# Side-chain replacements in a minibinder against a putative restriction endonuclease domain

The surface covered by the binder consists of an exposed β-strand, the sheet beside it and a neighbouring helix, where aromatic and aliphatic side chains lie among basic ones. It belongs to a putative restriction endonuclease domain-containing protein from Desulfobacteraceae. All structures and outcomes described here are computed, and none is measured in the laboratory.

Target sequence: MTAQLQDKNKMTPGEYLALEKSALDIKYEFFDGEAFAMVGAGRNHNRINVNLTVALGGKFKADKSTCNLFSNDMRVKIAENYVYPDIVIYCGDAEFEDDEFDTLTNPVVIMEILSDSTEVFDRGKKFAYYQTIPTLQEYILVSQKECRVEQYTRSGDGWLYRSYKGADRILKMESVNCELPLSEIYWDVEFESK

Starting binder, 89 residues: EEIEVEVEVEVEIETDIEVEVEVEVIVDDDDNEIEIYVLVEDEDGDEYEPAFTLIPVDGGSYNVTIRITVFEDDGDLVIDFKGIEITRR

Computed backbone of the complex, before any changes:
């Protein structure tokens, strides 16, 4: 008899959730049976995150939008995986996996602020996971290296790709009826272009 | 457990802007992934580099069809991935 053994270093989603419940100071993302501790972000990442949060939160509030956002600390479920996107936007009522843990299941827009260590993953495999979320309409990549935002928008069975480059450009998030100038995203951000 | 891929690429250009389109498909046998890189370069030399990753359930032989339309909207070049389809042979 040949028993099918899981990788001895793999954990189940239930084991991951138990780890997260018991952890006091560290958040973990969960991909394919492995938990990954999250680490702090640098100055530009933090500045851009604040700019996005203020601009989007302000806009949704002013417009009395049916959409709203969470930043940094909202866990999102993707099939059997768990992530903490930099920005997640939902519309209507936020839906959660269960009553015990706040794990969002109905994101409409996800934004990731790219770093050197995560850029390949964010552009490739992470997006592949996000594409499986039925409610997701937009995936947005925000550069830390230059004033540039890339937008994938769900269109039928496929995706539209658009790139916004330059402070005079305006990111148009049609799925949540929001326009966001890149000058606001990159306010008080200094690039190492020299 | 190897992945074997046959690729078909269809590109439609629905703009008067002169563009060059290159599609690269890389099979990563170690991770059982099919990576798709698309490079679109317009006549001003601006580059548009969307990427996709397909994660098949298991090894085997697959057909990958990549259908791309490049068009103009509000003066912007937009890349429409009408479908990236994977089917087992």
């Amino acid at each position: 008899m040949t028993a099918q053994l899981q990788d001895k270093n793999k954990m189940t989603p239930g084991e991951y959730l138990a780890l997260e419940k018991s952890a006091l100071d560290i958040k973990y993302e969960f991909f394919d049976g492995e938990a990954f501790a999250m680490v702090g972000a640098g100055r530009n990442h933090n500045r851009i995150n604040v700019n996005l949060t203020v601009a989007l939160g302000g806009k949704f509030k002013a417009d009395k939008s049916t959409c709203n956002l969470f930043s940094n600390d909202m866990r999102v479920k993707i099939a059997e995986n768990y992530v903490y996107p930099d920005i997640v936007i939902y519309c209507g009522d936020a839906e959660f996996e269960d009553d015990e843990f706040d794990t969002l299941t109905n994101p409409v827009v996800i934004m990731e602020i790219l770093s050197d260590s995560t850029e390949v993953f964010d552009r490739g495999k992470k997006f592949a996971y996000y594409q499986t979320i039925p409610t997701l309409q937009e995936y947005i990549l925000v550069s830390q290296k230059e004033c540039r935002v890339e937008q994938y928008t769900r269109s039928g069975d496929g995706w539209l790709y658009r790139s916004y480059k330059g402070a005079d450009r305006i990111l148009k998030m049609e799925s949540v009826n929001c326009e966001l100038p890149l000058s606001e995203i990159y306010w008080d951000v200094e690039f190492e272009s020299k | 457990e190897e992945i074997e891929v046959e690729v078909e690429v269809e590109v439609e250009i629905e703009t008067d802007i002169e563009v060059e389109v290159e599609v690269e498909v890389i099979v990563d046998d170690d991770d059982n992934e099919i990576e798709i890189y698309v490079l679109v370069e317009d006549e001003d030399g601006d580059e548009y580099e969307p990427a996709f990753t397909l994660i098949p359930v298991d090894g085997g032989s697959y057909n990958v069809t990549i259908r791309i339309t490049v068009f103009e909207d509000d003066g912007d070049l937009v890349i429409d991935f009408k479908g990236i389809e994977i089917t087992r042979r």

In the starting model, binder Ile79 and Phe81, in the seventh strand, form backbone hydrogen bonds with target Tyr161 and Trp159. Binder residues 48 to 55 extend from the target's sheet to its helix, while Asp73, Asp74 and Asp76 meet basic target residues. Every replacement is made in the binder, and each variant is compared with the parent, the best design up to that point.

## p.Asp80Leu

With p.Asp80Leu, predicted binding is improved. Position 80 lies in the seventh strand, where both the old and new side chains rest against target Leu160. Leucine probably suits this nonpolar neighbour better than a carboxylate, which is costly to shield from water. Nearby, binder Asp73 and Val78 gain contact with target Arg162, although Ile55 leaves the target helix. The variant becomes the parent.

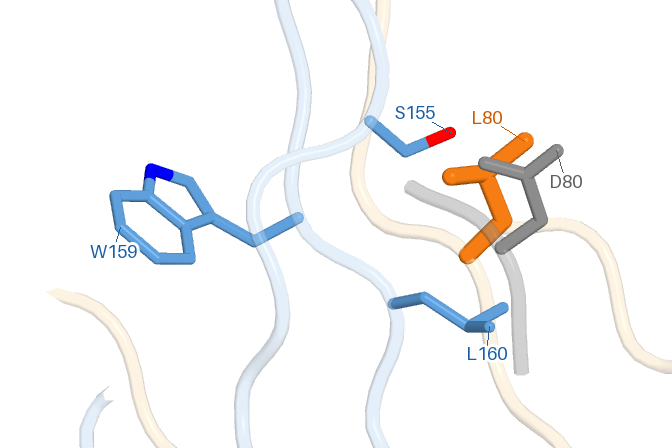
Close-up of p.Asp80Leu with target Ser155, Trp159 and Leu160, showing the old side chain in gray, the new one in orange and target residues in blue. Each close-up shows one of several predicted models, with close polar atoms joined by dashes; only those that persist from model to model count as bonds in the text.

## p.Pro50Ile

The replacement p.Pro50Ile is predicted to diminish binding greatly. Pro50 occupies the loop before the fifth strand and lies against target Tyr152 and Tyr161. Isoleucine reaches both, but binder Phe52 loses contact with Tyr152. Since the immediate partners are retained, the cost may lie in the loss of proline's compact ring and its restraint on the backbone. Proline is kept.

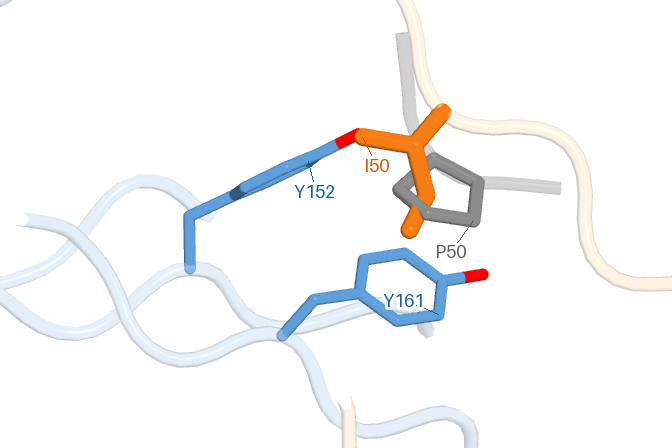
Close-up of p.Pro50Ile with target Tyr152 and Tyr161.

## p.Pro50Ala

Computed binding goes down with p.Pro50Ala, though less steeply than with isoleucine. The methyl group still meets target Tyr152 but falls short of Tyr161. As both a smaller and a bulkier side chain fare worse, proline seems to supply a particular shape and loop geometry. The parent is unchanged.

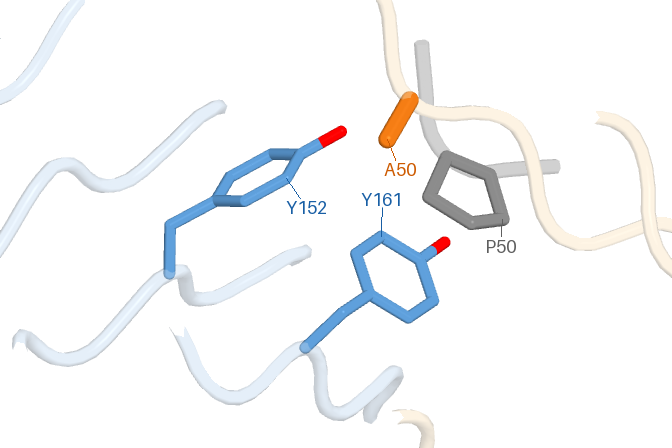
Close-up of p.Pro50Ala with target Tyr152 and Tyr161.

## p.Glu33Arg, p.Phe71Gln and p.Asp73Glu

The combination of p.Glu33Arg, p.Phe71Gln and p.Asp73Glu comes out behind in the prediction. In the third strand, Arg33 brings a positive charge up to target Lys125, which the glutamate only grazed. In the sixth, Gln71 gives up most of the phenylalanine's contact with target Leu160. Glu73 keeps the salt bridge to target Arg162 but loses the backbone hydrogen bond and close packing, and binder Asp74 loses its salt bridge to target Lys172. Any of these could contribute, and none of the replacements is retained.

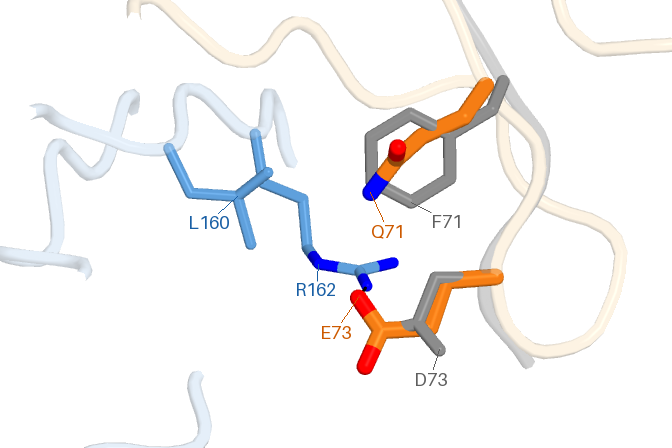
Close-up of p.Asp73Glu and p.Phe71Gln with target Leu160 and Arg162.

## p.Glu49Arg

The replacement p.Glu49Arg is predicted to boost binding. Either residue at this loop position makes only glancing contact with target Arg123 and Tyr161, and arginine also brushes target Glu150 in place of Tyr152. Elsewhere, binder Ile55 returns to target Lys125 and Tyr129, while Asp31 loses a salt bridge to Lys125. A favourable charge near Glu150 is conceivable, but such faint contacts do not establish a cause. Arg49 joins Leu80 in the parent.

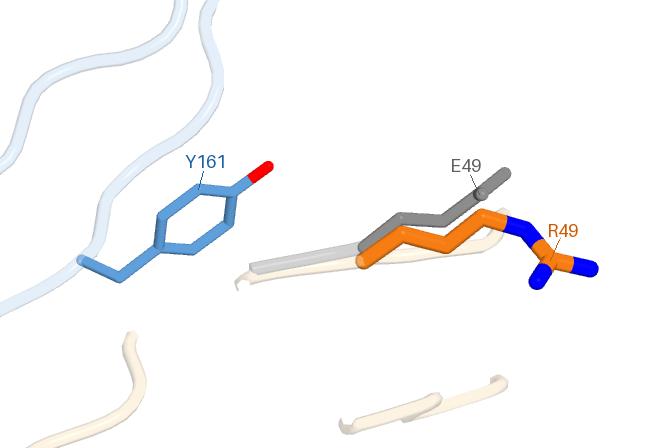
Close-up of p.Glu49Arg with target Tyr161.

## p.Pro50Ile in the Arg49 background

On this parent, p.Pro50Ile again lowers predicted binding sharply. Isoleucine still contacts target Tyr152 and Tyr161, but the following segment loosens: binder Ala51 loses its backbone hydrogen bond to Tyr152, Phe52 leaves that same residue, and Ile55 leaves target Lys125. This supports the inference that proline positions the fifth strand, and it stays in place.

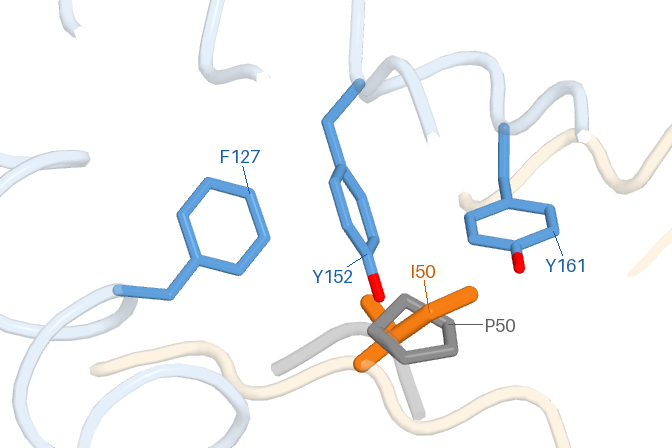
Close-up of p.Pro50Ile with target Phe127, Tyr152 and Tyr161, the old binder superimposed on the new pose.

## p.Ile79Thr

Predicted binding is greatly reduced by p.Ile79Thr. Ile79 both pairs with the backbone of target Tyr161 and lies against its side chain, whereas threonine holds no lasting contact with the target. The binder sits differently, with Tyr48 losing target Tyr161, and Pro50 and Phe52 losing target Tyr152. Threonine is also β-branched, so the likely deficit is nonpolar bulk, which may help hold the paired strands together. The variant is set aside.

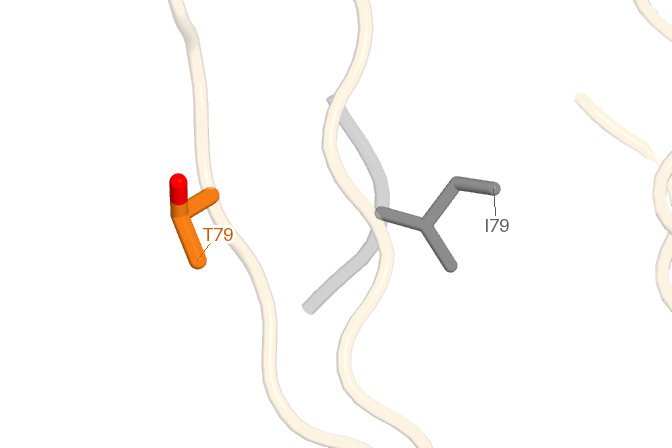
Close-up of p.Ile79Thr, with the old binder superimposed on the new pose and no target residue near enough to draw.

## p.Ile3Leu

With p.Ile3Leu, predicted binding is essentially unchanged. Neither residue at this position in the first strand engages the target, and little effect is expected from exchanging similar side chains away from the interface. The parent keeps Ile3.

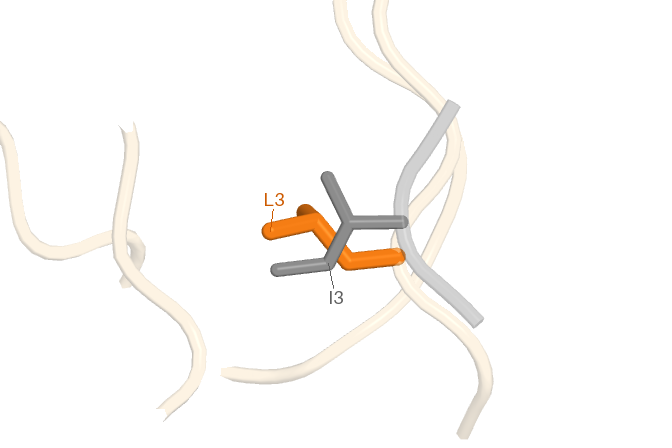
Close-up of p.Ile3Leu, with no target residue near enough to draw.

## p.Leu80Val

Computed binding goes down steeply with p.Leu80Val. Valine still meets target Leu160, yet binder Phe52, Thr53 and Ile55 lose contacts with target Tyr152, Gly124 and Lys125, respectively. Nonpolar character alone is therefore insufficient. Leucine's longer reach and more distant branch point may seat the binder better, although the local contact does not explain the remote losses. Leu80 remains.

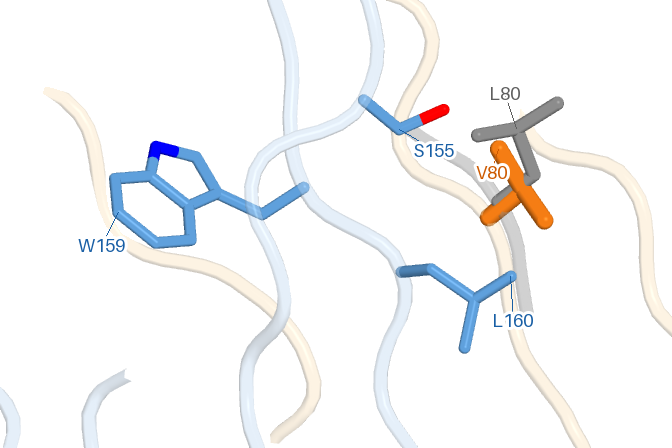
Close-up of p.Leu80Val with target Ser155, Trp159 and Leu160.

## p.Phe52Met

The p.Phe52Met variant comes out about level in the prediction. Phe52, in the fifth strand, lies among target Phe127, Tyr152 and Trp159, and methionine keeps the first and last of these. A flexible nonpolar chain apparently serves as well as a ring here. Loss of the contact between position 52 and Tyr152 is thus unlikely, by itself, to explain the earlier declines. The parent retains phenylalanine.

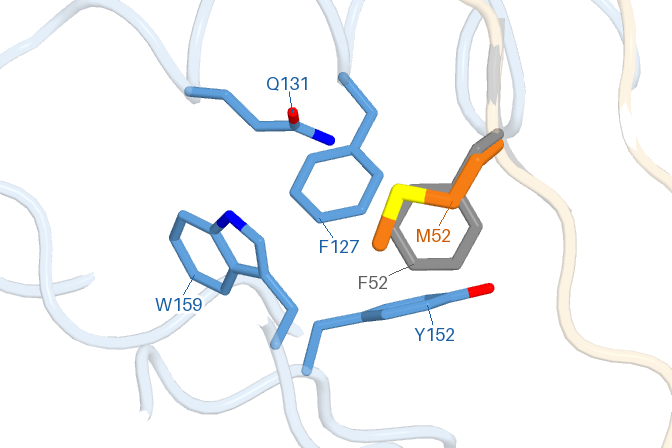
Close-up of p.Phe52Met with target Phe127, Gln131, Tyr152 and Trp159.

## p.Tyr48Trp

The replacement p.Tyr48Trp is predicted to diminish binding markedly. Tyr48, in the fourth strand, covers target Tyr161 and Ser163, while tryptophan contacts only Tyr161. Binder Phe52 also comes away from target Phe127, Tyr152 and Trp159 altogether. The larger indole may fit poorly enough to lift the adjoining segment from the aromatic patch. Tyrosine is kept.

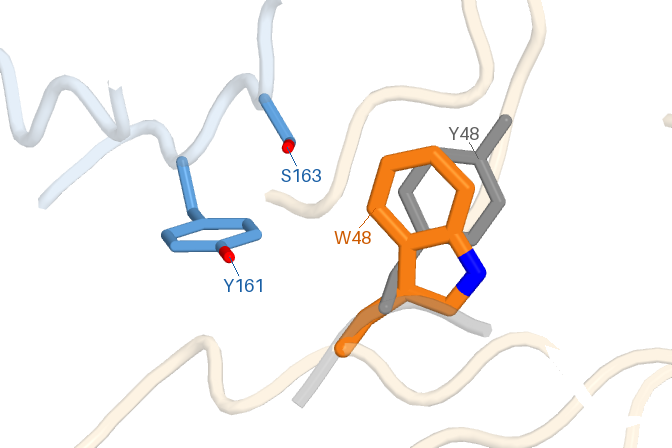
Close-up of p.Tyr48Trp with target Tyr161 and Ser163.

## p.Ile3Leu, p.Ala51Ile and p.Lys82Ser

Together, p.Ile3Leu, p.Ala51Ile and p.Lys82Ser come out ahead in the prediction. Ile51, in the fifth strand, preserves the backbone hydrogen bond to target Tyr152 and adds contact with target Arg123, although Phe52 loses Tyr152. In the seventh strand, Lys82 skims target Asp157 and Gly158, and serine skims only Gly158. Leu3 stays clear of the target and was neutral alone. The added packing at position 51 is a plausible cause, but it cannot be separated from the change at 82. All three pass into the parent.

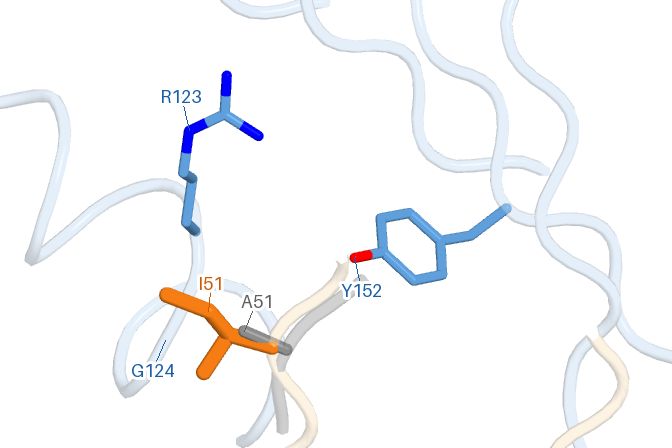
Close-up of p.Ala51Ile with target Arg123, Gly124 and Tyr152.

## p.Glu33Gln

Predicted binding is about the same with p.Glu33Gln. In this parent, Glu33 lies against target Lys125 and forms a salt bridge with it, which glutamine reduces to a faint contact. The ion pair seems to contribute little, perhaps because water competes for both charges. The replacement is not adopted.

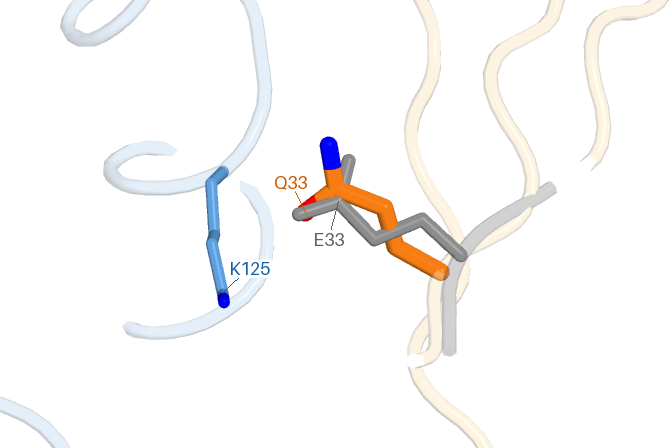
Close-up of p.Glu33Gln with target Lys125.

## p.Arg49Glu, p.Leu80Glu and p.Ile84Lys

With p.Arg49Glu, p.Leu80Glu and p.Ile84Lys combined, computed binding goes down. Glu49 no longer grazes target Arg123, Glu80 places a carboxylate against target Leu160, and Lys84 gives up the loop's light contact with target Asp157 and Gly158. Binder Phe52 trades target Phe127 and Gln131 for Tyr152, and Thr53 leaves target Gly124. The decline agrees with the earlier gains from removing acids at 49 and 80, though the individual shares are unknown. The parent stands.

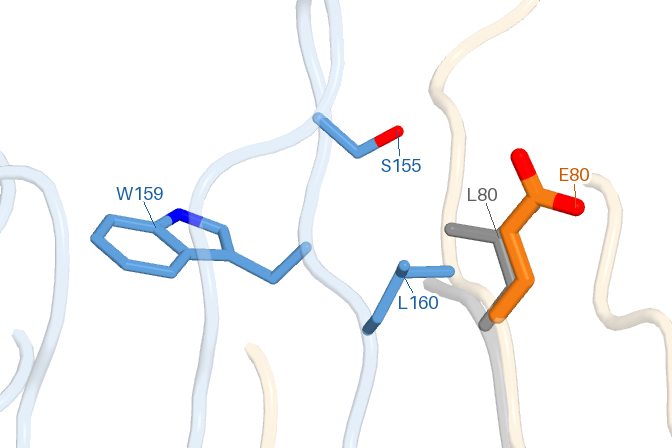
Close-up of p.Leu80Glu with target Ser155, Trp159 and Leu160.

## p.Asp30Glu

The replacement p.Asp30Glu leaves predicted binding much as it was. Neither acid in this loop makes a persistent contact with the target. Nearby, binder Asp31 gains a backbone hydrogen bond to target Lys125 as Glu33 loses its hold on that lysine, suggesting that these interactions are readily exchanged. Asp30 is kept.

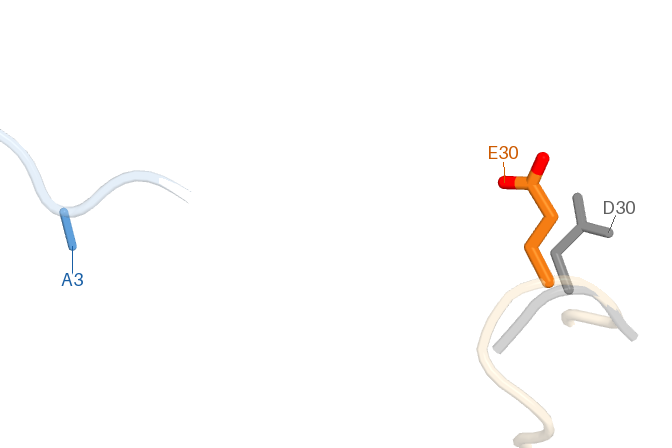
Close-up of p.Asp30Glu with target Ala3.

## p.Pro50Leu, p.Asp73Glu and p.Ser82Pro

The variant carrying p.Pro50Leu, p.Asp73Glu and p.Ser82Pro falls far behind in the prediction. Leu50 loses target Tyr161 and only brushes Tyr152. Binder Ile51 gains contact with target Val120 and Gly124 but loses its hydrogen bond to Tyr152, and Phe52 leaves target Phe127 and Gln131. Glu73 again retains only the salt bridge to target Arg162. Pro82 makes little contact and removes a backbone amide hydrogen next to the paired segment. Earlier variants implicate the loss of Pro50, but all three replacements may contribute, and none is carried forward.

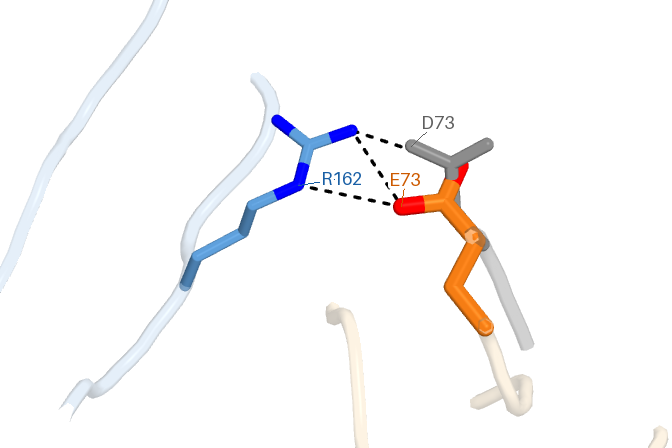
Close-up of p.Asp73Glu with target Arg162.

## p.Arg49Lys, p.Ile51Leu and p.Ser82Ala

Predicted binding is effectively unchanged by p.Arg49Lys, p.Ile51Leu and p.Ser82Ala together. Lys49 keeps the positive charge and the faint contacts with target Arg123 and Tyr161. Leu51 preserves the hydrogen bond to target Tyr152 and the contact with Arg123, adding target Gly124. Ala82, like serine, just reaches target Gly158. Each replacement conserves the character of its position, which probably explains the tolerance. The parent is retained.

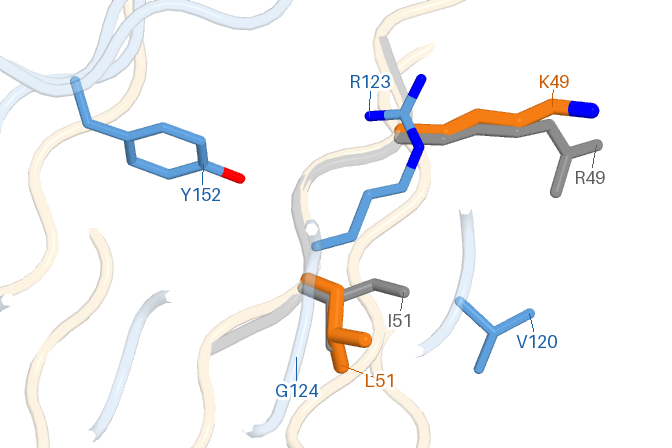
Close-up of p.Ile51Leu and p.Arg49Lys with target Val120, Arg123, Gly124 and Tyr152.

## The resulting design

The best design carries p.Ile3Leu, p.Glu49Arg, p.Ala51Ile, p.Asp80Leu and p.Lys82Ser. Its predicted binding is greatly improved over the start, and its interface is modelled with confidence.

Final binder: EELEVEVEVEVEIETDIEVEVEVEVIVDDDDNEIEIYVLVEDEDGDEYRPIFTLIPVDGGSYNVTIRITVFEDDGDLVILFSGIEITRR

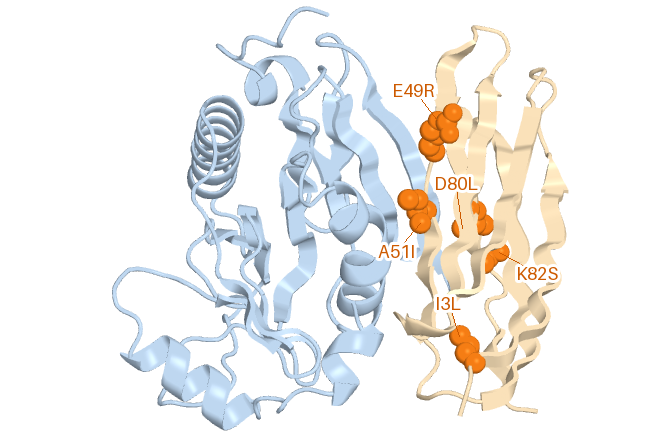
The final complex, with the target in pale blue, the binder in pale orange and the side chains that differ from the start as orange spheres.

## What the target asks of a binder

The predictions favour a binder that pairs its backbone with target Trp159 and Tyr161 and supports that pairing with well-fitted nonpolar side chains. These are isoleucine at binder position 79, against Tyr161, and leucine at 80, against target Leu160. Tyr48 and Pro50 cover target Tyr161 as well, with the proline also meeting Tyr152 and probably setting the path of the next strand.

Toward the target helix there is more latitude. Binder position 52 accepts phenylalanine or methionine against target Phe127 and Trp159. The best-placed variants combine isoleucine or leucine at 51, arginine or lysine at 49, and a small residue at 82. Aspartates at 73, 74 and 76 complement target Arg162, Lys172 and Arg169, though their separate contributions are untested, while the salt bridge from Glu33 to target Lys125 appears dispensable.

The predictions argue against replacing Pro50, enlarging Tyr48 to tryptophan, placing threonine at 79 or valine at 80, and returning acids to 49 and 80. Several of these changes keep a local contact while disturbing others farther along the binder, so a side chain is best judged by its effect on the whole interface.